Engineer: How does an antibody grip a surface where acidic and basic side chains sit side by side, so that a charge suited to one may repel its neighbour? The target is a SpoIIAA-like protein from Ekhidna, and the binder is an Fv.

Target: MQGLYTEIHNEKEIVVIDYSIVPHELEFDLMKYSLEYITKYERTSALVLEIISRVKLKQEILDYFPQYFDEIKGHVKRWGSVGFGKLIFKEMIDTKLITPRPGENRNIDWFETKEEALEFLIQDYQ

Starting Fv: VH: QVQLVQSGAEVKKPGASVKVSCKASGYTFTDYDIHWVRQAPGQGLEWMGYIYPEDGETKYNEKFKGKATMTSDTSASTAYMELSSLRSDDTAVYYCARIRANGPRTFYYWGQGTTVTVSS VL: DIVMTQSPSTLSASVGDRVTITCKASQSISIFVAWYQQKPGKAPKLLISDASKLQSGVPSRFSGSGSGTEFTLTISSLQPDDFATYFCQQFGTISTTFGQGTKLEIK

Structure prediction before any mutation:
Amino acid sequence: MQGLYTEIHNEKEIVVIDYSIVPHELEFDLMKYSLEYITKYERTSALVLEIISRVKLKQEILDYFPQYFDEIKGHVKRWGSVGFGKLIFKEMIDTKLITPRPGENRNIDWFETKEEALEFLIQDYQ
Amino acid sequence: QVQLVQSGAEVKKPGASVKVSCKASGYTFTDYDIHWVRQAPGQGLEWMGYIYPEDGETKYNEKFKGKATMTSDTSASTAYMELSSLRSDDTAVYYCARIRANGPRTFYYWGQGTTVTVSS
Amino acid sequence: DIVMTQSPSTLSASVGDRVTITCKASQSISIFVAWYQQKPGKAPKLLISDASKLQSGVPSRFSGSGSGTEFTLTISSLQPDDFATYFCQQFGTISTTFGQGTKLEIK
């Protein structure tokens, strides 16, 4: 599906969810497809780069985020978000809708630039 | 380099048991499931199940419940698959396998296979 | 369980031929199909994931396509090294299943 693709950075596969290249009417479809795609990854193996455009996300997407992340987080090693959508995403984390595991480094975060997000995603040893 | 090295071929009589080992190296053993896949002579591949070495969680293909027991020894970085009450139709090559790092549930790394022959 | 049915079971072809192997799923599995090559006495080798995503180091003459219930593996110009058995795999469910295999023979 348009908006979901993979890139290789530092020999690591990154799943890219790019909301900036799909029409608004397809944003929820992209979200649902990303859930289907990433839940095929083994536990804690996916490195995810989410690119959110300046355009406001629909209320149905925002209402679904808590359930979405509850289902997907067990498959994700790290999740980095980029773009103006970060305000909404940060608000969800700050209200603990997306709760990191206790005693672990944060594995879900947001960034101003793609380069910063990639550094976060690929920082593992090897 | 990620490597999966399996124990050698086994010849067994009906009713016996066999335990196949799969020694992992080149990665953190507890980070990934170890899958087991069977291939009977001249036949296709059958997924048998997996073990997650971090906590010992197993998932079995329904066909192999009660036949196969998957365990691991994290101190030895080794996964095991035991077959009980062997019959002639358990004759097969048994592979251990692992996914690619940061990838979907497809098997990129394979052991060399262990041939188990059950004959009277 | 989702049944994956491959066709044909055996395929005879000559070097240079275009070869197509088909896999049908008993239920829709979106694009969650992989293809493997296996040579006698060797473990399977992953060729394609996600129906069409070619794995690193796999020659570009291999390609995959399909979604839903029908999937194909294509070799655009058959080489001597390509004579092997090919398997599809569905990974749309945790209980993953393989096709029965297609043996590609020289003719």
């Amino acid at each position: 599906m348009q908006g979901l693709y993979t890139e290789i950075h530092n020999e690591k596969e990154i799943v890219v969810i790019d909301y900036s290249i799909v029409p608004h009417e397809l944003e929820f479809d992209l979200m649902k497809y990303s859930l289907e795609y990433i839940t095929k990854y083994e536990r804690t193996s996916a490195l995810v780069l989410e690119i959110i455009s300046r355009v406001k996300l629909k209320q149905e997407i925002l209402d679904y985020f808590p359930q979405y992340f509850d289902e997907i987080k067990g498959h994700v090693k790290r999740w980095g978000s980029v773009g103006f959508g970060k305000l909404i995403f940060k608000e969800m984390i700050d209200t603990k809708l997306i709760t990191p595991r206790p005693g672990e480094n944060r594995n879900i975060d947001w960034f101003e630039t793609k380069e910063e997000a990639l550094e976060f995603l690929i920082q593992d040893y090897q | 380099q990620v490597q999966l090295v399996q124990s050698g071929a086994e010849v067994k009589k009906p009713g016996a048991s066999v335990k196949v080992s799969c020694k992992a190296s080149g990665y953190t053993f507890t980070d990934y499931d170890i899958h087991w896949v069977r291939q009977a002579p001249g036949q296709g591949l059958e997924w048998m199940g997996y073990i997650y070495p971090e906590d010992g969680e197993t998932k079995y293909n329904e066909k192999f419940k009660g036949k196969a027991t998957m365990t691991s020894d994290t101190s030895a970085s080794t996964a095991y698959m035991e077959l009980s009450s062997l019959r002639s139709d358990d004759t097969a090559v048994y592979y251990c396998a692992r996914i690619r790092a940061n990838g979907p549930r497809t098997f990129y790394y394979w052991g060399q296979g262990t041939t188990v022959t059950v004959s009277s | 369980d989702i049944v994956m049915t491959q066709s044909p079971s055996t395929l005879s072809a000559s070097v240079g031929d275009r070869v197509t192997i088909t896999c049908k799923a008993s239920q829709s599995i979106s694009i969650f199909v992989a293809w493997y090559q296996q040579k006698p006495g060797k473990a399977p080798k992953l060729l394609i994931s996600d129906a069409s995503k070619l794995q690193s180091g796999v020659p570009s003459r291999f390609s995959g396509s399909g979604s839903g219930t029908e999937f194909t593996l294509t070799i655009s110009s058959l080489q001597p090294d390509d004579f092997a058995t090919y398997f599809c795999q569905q990974f749309g469910t945790i209980s993953t299943t393989f096709g029965q295999g297609t043996k590609l023979e020289i003719k």

Analyst: Every structure and binding outcome here is computed, and none is measured. Numbering is sequential along each chain. Binder residues carry VH or VL, and the rest are the target's. Each variant is compared with the parent, the best design so far.

Engineer: VH Glu57 forms a salt bridge with target Arg43. Does glutamate 57 to tryptophan sacrifice binding strength?

Analyst: Yes, predicted strength is sacrificed. No reliable pose emerges, but tryptophan cannot replace the negative charge, which probably explains the loss.

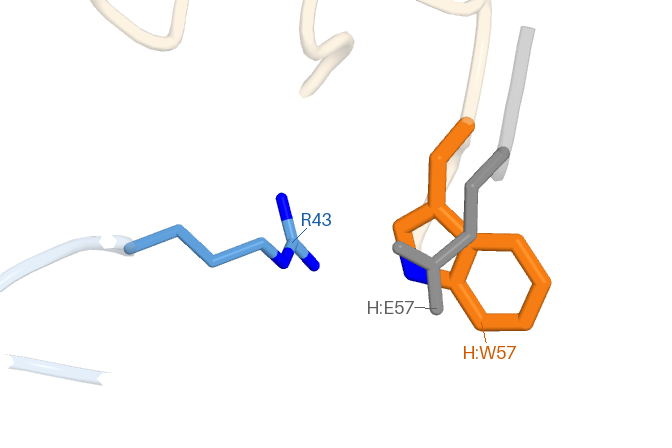
VH glutamate 57 to tryptophan beside Arg43, with the old side chain gray, the new one orange and the target blue. Each close-up shows one of several predicted models, with close polar atoms joined by dashes; the text follows the consensus of the predictions, so the two can differ.

Engineer: VH Arg105 shares a backbone hydrogen bond with Lys40 and rests on Glu42, while VL Lys53 pairs with Glu13. What happens with VH arginine 105 to threonine plus VL lysine 53 to arginine?

Analyst: Binding likely goes down. The modelled complex is uncertain, and neither mutation can be blamed alone.

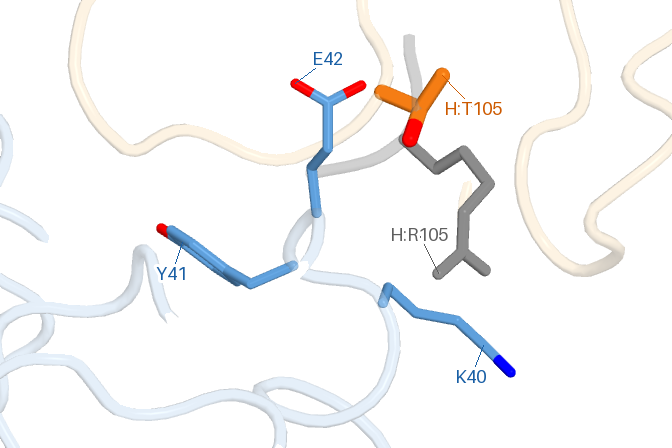
VH arginine 105 to threonine, near Lys40, Tyr41 and Glu42.

Engineer: VH Asp33 forms a salt bridge with Arg43 but presses against the like-charged Glu42. VL Phe91 lies against Lys40. Is binding gained or reduced with VH aspartate 33 to lysine and VL phenylalanine 91 to tyrosine?

Analyst: Reduced, in the prediction, with no dependable pose. Lysine may simply trade repulsion from Glu42 for repulsion from Arg43, though the tyrosine could also contribute.

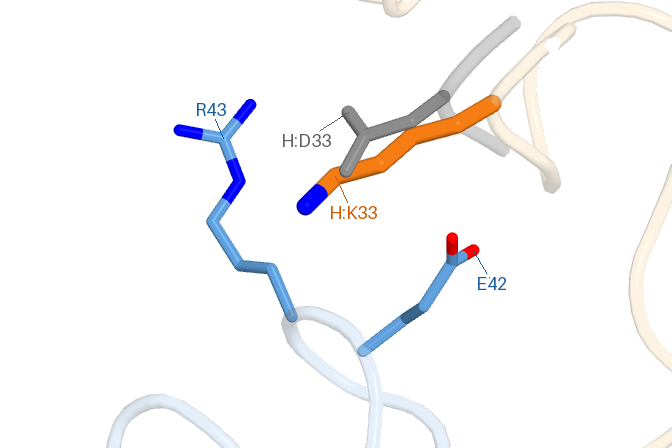
VH aspartate 33 to lysine, near Glu42 and Arg43.

Engineer: Next to that aspartate, VH Tyr32 grazes Glu42. Would VH tyrosine 32 to phenylalanine with VH aspartate 33 to phenylalanine bind less well than the parent?

Analyst: No, it is predicted to bind far better, and becomes the parent. VH Phe33 lies against Glu42 and Arg43, while VH Phe32 has no consistent contact. Arg43 gains a salt bridge to VH Asp55 and loses its hydrogen bond to VH Tyr50. A neutral ring plausibly covers both charged residues without repelling either, although the two mutations share the credit.

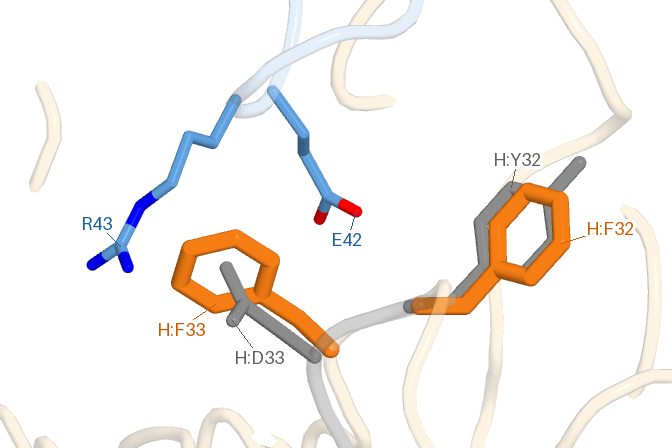
VH tyrosine 32 and aspartate 33, each to phenylalanine, with Glu42 and Arg43.

Engineer: VH Tyr52 also leans on Arg43. Is tyrosine 52 to arginine likely to be harmful?

Analyst: Yes, likely very harmful. The Fv has no trustworthy placement, perhaps because a positive charge now faces Arg43 where a ring supported it.

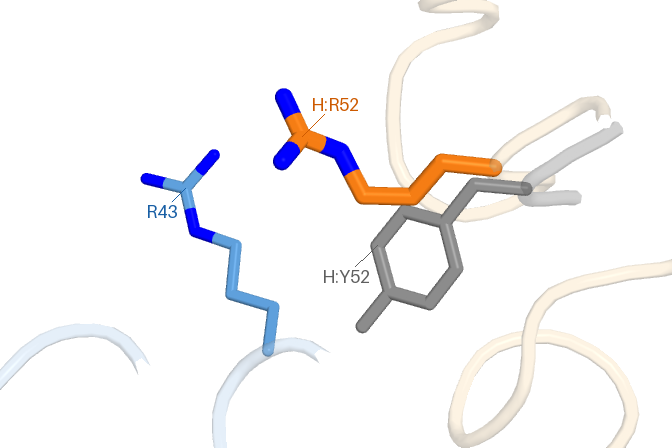
VH tyrosine 52 to arginine, beside Arg43.

Engineer: Give me a call on VL phenylalanine 91 to isoleucine, which replaces a ring lying against Lys40: keep, cut, or indifferent?

Analyst: Cut; predicted binding worsens sharply. Isoleucine hardly reaches Lys40, suggesting that the shorter, branched side chain cannot fill the ring's space.

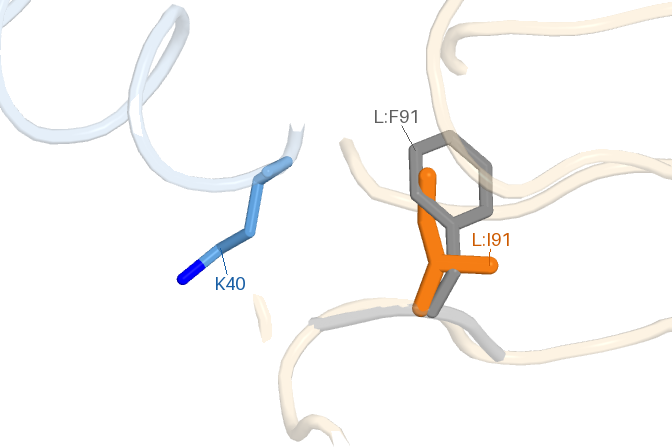
VL phenylalanine 91 to isoleucine, beside Lys40.

Engineer: VL Gly92 only brushes Lys40. Does glycine 92 to tyrosine sacrifice binding strength?

Analyst: No, computed strength improves, and this is the new parent. The tyrosine settles against Lys40, and VH Arg105 gains a hydrogen bond to the Thr39 backbone. The ring probably helps by covering the lysine's hydrocarbon stem.

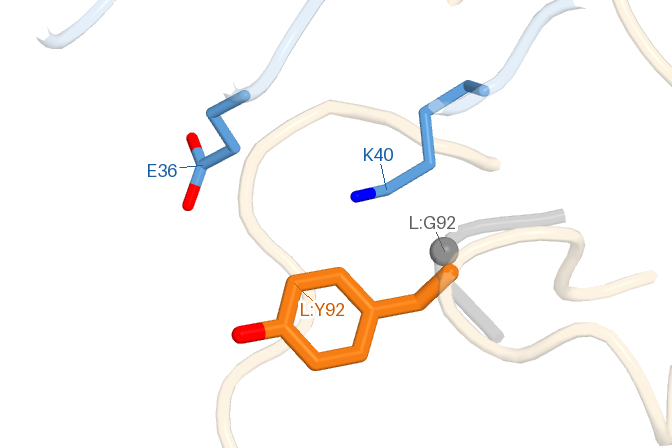
VL glycine 92 to tyrosine, near Glu36 and Lys40.

Engineer: VH Phe33 covers Glu42 and Arg43. VH Asn102 hydrogen-bonds to the Ser45 backbone and contacts Leu47 and Tyr125. What happens with VH phenylalanine 33 to tyrosine plus VH asparagine 102 to glycine?

Analyst: Binding likely goes up, and both mutations join the parent. VH Tyr33 keeps the packing, while VH Gly102 only skims the target. New contacts join VH Tyr27 to Gln126, VH Asp31 to Lys77 and VH Phe32 to Tyr125, though some hydrogen bonds go, including that to Thr39. Glycine may let the loop settle differently, but its effect is not isolated.

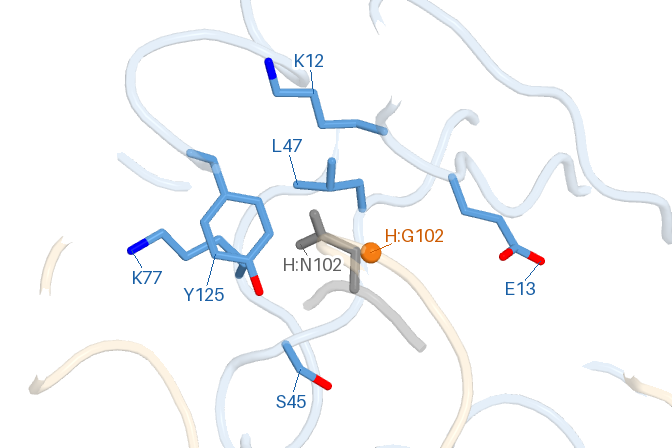
VH asparagine 102 to glycine, amid Glu13, Ser45, Leu47 and Tyr125.

Engineer: VH Arg105 now hydrogen-bonds to the Lys40 backbone and touches Lys40 and Glu42. VL Phe32 sits against Tyr37 and Lys40. Is binding gained or reduced with VH arginine 105 to tryptophan and VL phenylalanine 32 to glutamate?

Analyst: Greatly reduced, by prediction, and the pose is unresolved. The bulky tryptophan, a charge where a ring met the target helix, or both could be responsible.

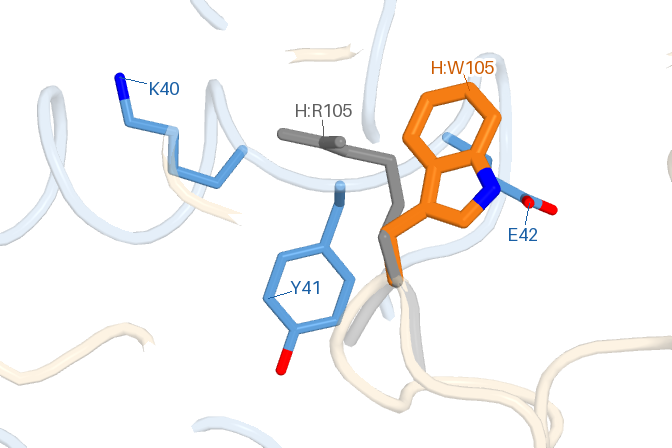
VH arginine 105 to tryptophan, laid onto the parent's pose near Lys40, Tyr41 and Glu42.

Engineer: VH Ile99 rests on Glu42. VH Ala101 shares a backbone hydrogen bond with Glu13 and touches Tyr125 and Gln126. Would VH isoleucine 99 to serine with VH alanine 101 to glutamate bind less well than the parent?

Analyst: Yes, less well, as modelled. The serine hydrogen-bonds to Glu42, and the glutamate forms salt bridges with Lys12 and Lys77 but approaches Asp124. VH Tyr27 and VH Phe32 lose their hold on the target's C-terminal tail. Repulsion and lost packing may outweigh the new polar contacts.

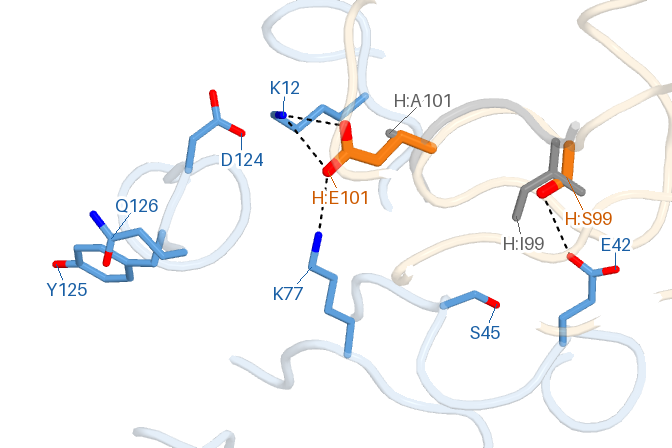
VH isoleucine 99 to serine and alanine 101 to glutamate, with Lys12, Glu42, Lys77 and Asp124.

Engineer: VH Arg98 hydrogen-bonds to the Gln126 backbone. Is arginine 98 to leucine likely to be harmful?

Analyst: Yes, likely harmful. Leucine makes no lasting contact, and Gln126 slips away from VH Tyr27, VH Phe32 and VH Ala101. The arginine seems to hold the tail where they can reach it.

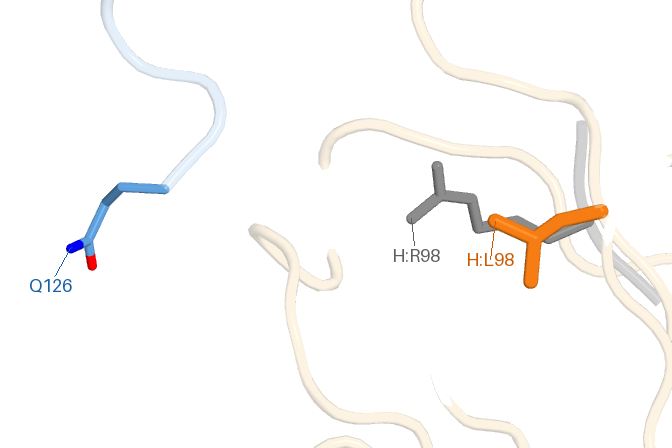
VH arginine 98 to leucine, beside Gln126.

Engineer: Back to VH Arg105, with its contacts to Lys40 and Glu42. Give me a call on arginine 105 to proline: keep, cut, or indifferent?

Analyst: Indifferent; predicted binding is about flat, so the parent stays. Proline still touches Lys40, and VL Tyr92 gains a backbone hydrogen bond to that lysine, possibly offsetting the one lost.

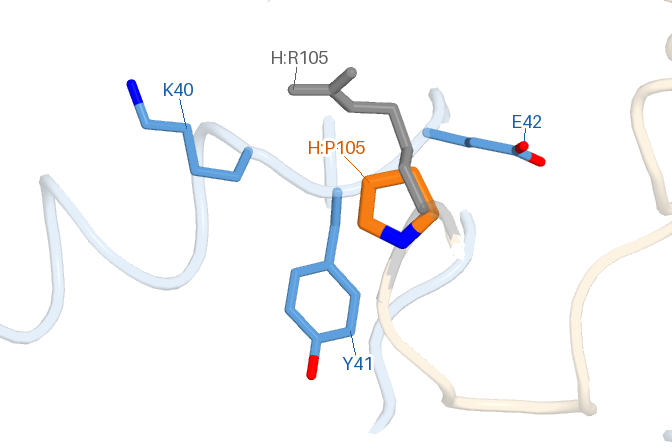
VH arginine 105 to proline, near Lys40, Tyr41 and Glu42.

Engineer: VH Gly102 and VH Gly103 make only glancing contacts, including with Glu13 and Tyr41. Does glycine 102 to serine with glycine 103 to asparagine sacrifice binding strength?

Analyst: Yes, expected strength drops. The serine hydrogen-bonds to the backbones of Glu13, Ser45 and Leu47, and the asparagine to Glu13. However, the bonds from VH Arg100 and VH Ala101 to the backbones of Glu11 and Glu13 disappear. The added side chains probably displace the loop.

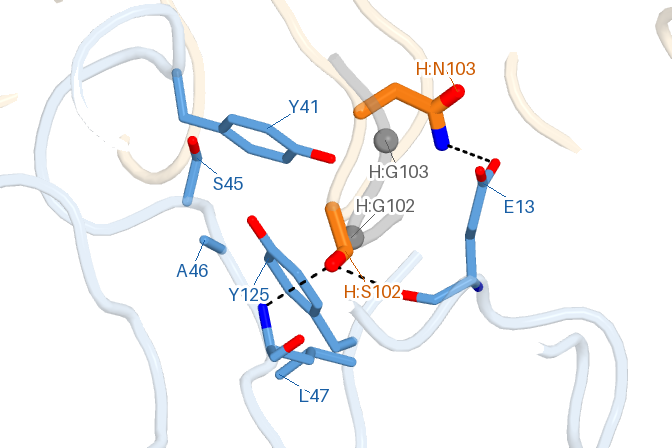
VH glycine 102 to serine and glycine 103 to asparagine, with Glu13, Tyr41, Ser45 and Leu47.

Engineer: What happens with just VH glycine 103 to tyrosine, at that light contact with Glu13 and Tyr41?

Analyst: Binding likely goes down steeply. The ring lies against Glu13, but the same bonds to Glu11 and Glu13 vanish. This suggests there is little room here for a side chain.

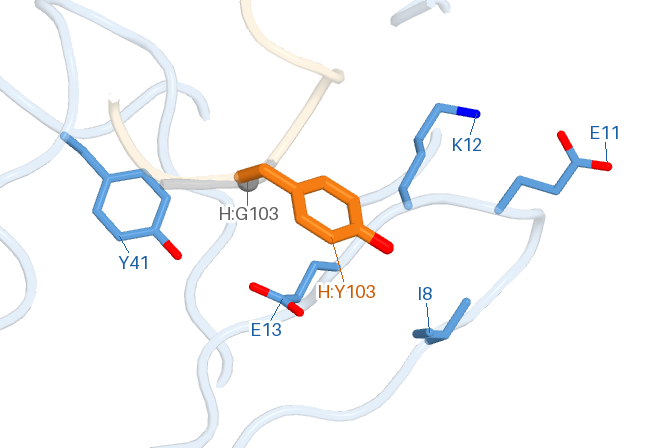
VH glycine 103 to tyrosine, near Ile8, Glu11, Glu13 and Tyr41.

Engineer: VH Tyr27 leans on Gln126. Is binding gained or reduced with tyrosine 27 to arginine?

Analyst: Neither; it is essentially unchanged in the prediction, and the parent stands. Arginine makes a salt bridge with Asp124 and a backbone hydrogen bond with Gln126, but other contacts to Gln126 go, including that of VH Arg98. Gains and losses apparently cancel.

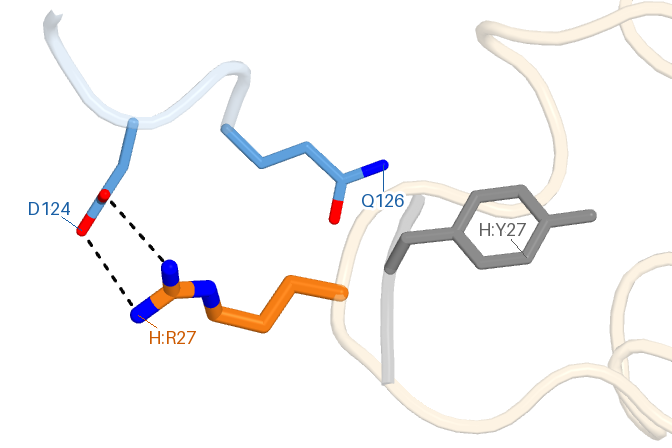
VH tyrosine 27 to arginine, near Asp124 and Gln126.

Engineer: VL Phe32 sits against Tyr37 and Lys40. Would the phenylalanine 32 to leucine variant bind less well than the parent?

Analyst: No, it is expected to bind about as well, and is not carried forward. Leucine touches the same residues, so hydrophobic bulk seems sufficient.

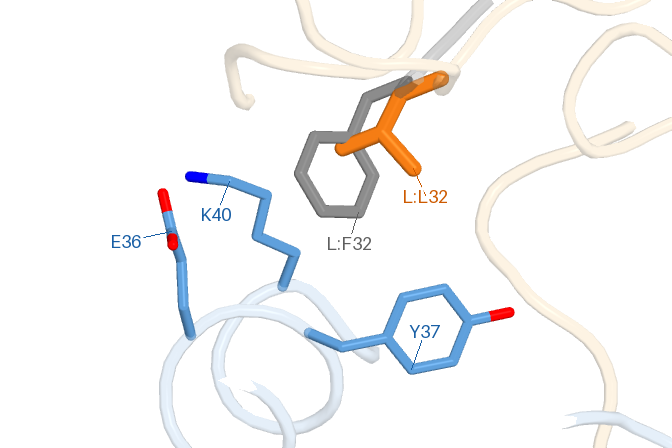
VL phenylalanine 32 to leucine, near Glu36, Tyr37 and Lys40.

Engineer: VL Thr93 and VL Ser95 have no persistent target contact. Is threonine 93 to serine with serine 95 to valine likely to be harmful?

Analyst: No, likely neutral, and the parent remains. Neither replacement engages the target, which presumably explains the tolerance.

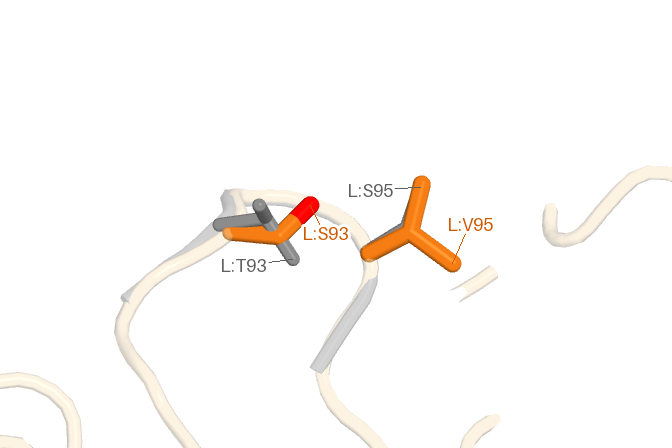
VL threonine 93 to serine and serine 95 to valine, with no target residue close enough to draw.

Engineer: Which design ranks best overall?

Analyst: The one carrying VH Phe32, VH Tyr33, VH Gly102 and VL Tyr92. It is predicted to bind far better than the start, with a confidently modelled interface.

Its sequence: VH: QVQLVQSGAEVKKPGASVKVSCKASGYTFTDFYIHWVRQAPGQGLEWMGYIYPEDGETKYNEKFKGKATMTSDTSASTAYMELSSLRSDDTAVYYCARIRAGGPRTFYYWGQGTTVTVSS VL: DIVMTQSPSTLSASVGDRVTITCKASQSISIFVAWYQQKPGKAPKLLISDASKLQSGVPSRFSGSGSGTEFTLTISSLQPDDFATYFCQQFYTISTTFGQGTKLEIK

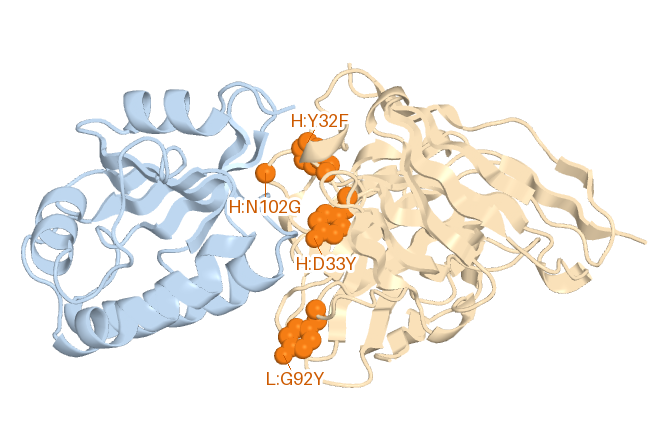
The final complex, with the target pale blue, the binder pale orange and side chains that differ from the start as orange spheres.

Engineer: So what does this target want from a binder?

Analyst: At the Glu42 and Arg43 loop, the predictions favor neutral rings at VH 33 and VH 52, with acids at VH 55 and VH 57 pairing with the arginine. On the helix bearing Tyr37 and Lys40, they favor rings at VL 91 and VL 92 and a hydrophobic side chain at VL 32. Nearby, VH 105 accepts arginine or proline.

They also favor glycines at VH 102 and VH 103, which appear to let the loop bond to the backbones of Glu11 and Glu13, and arginine at VH 98 to hold the tail. They argue against charge at VH 33, positive charge at VH 52, bulk at VH 103, and new polar contacts that come at the cost of the loop's backbone bonds or the grip on the tail.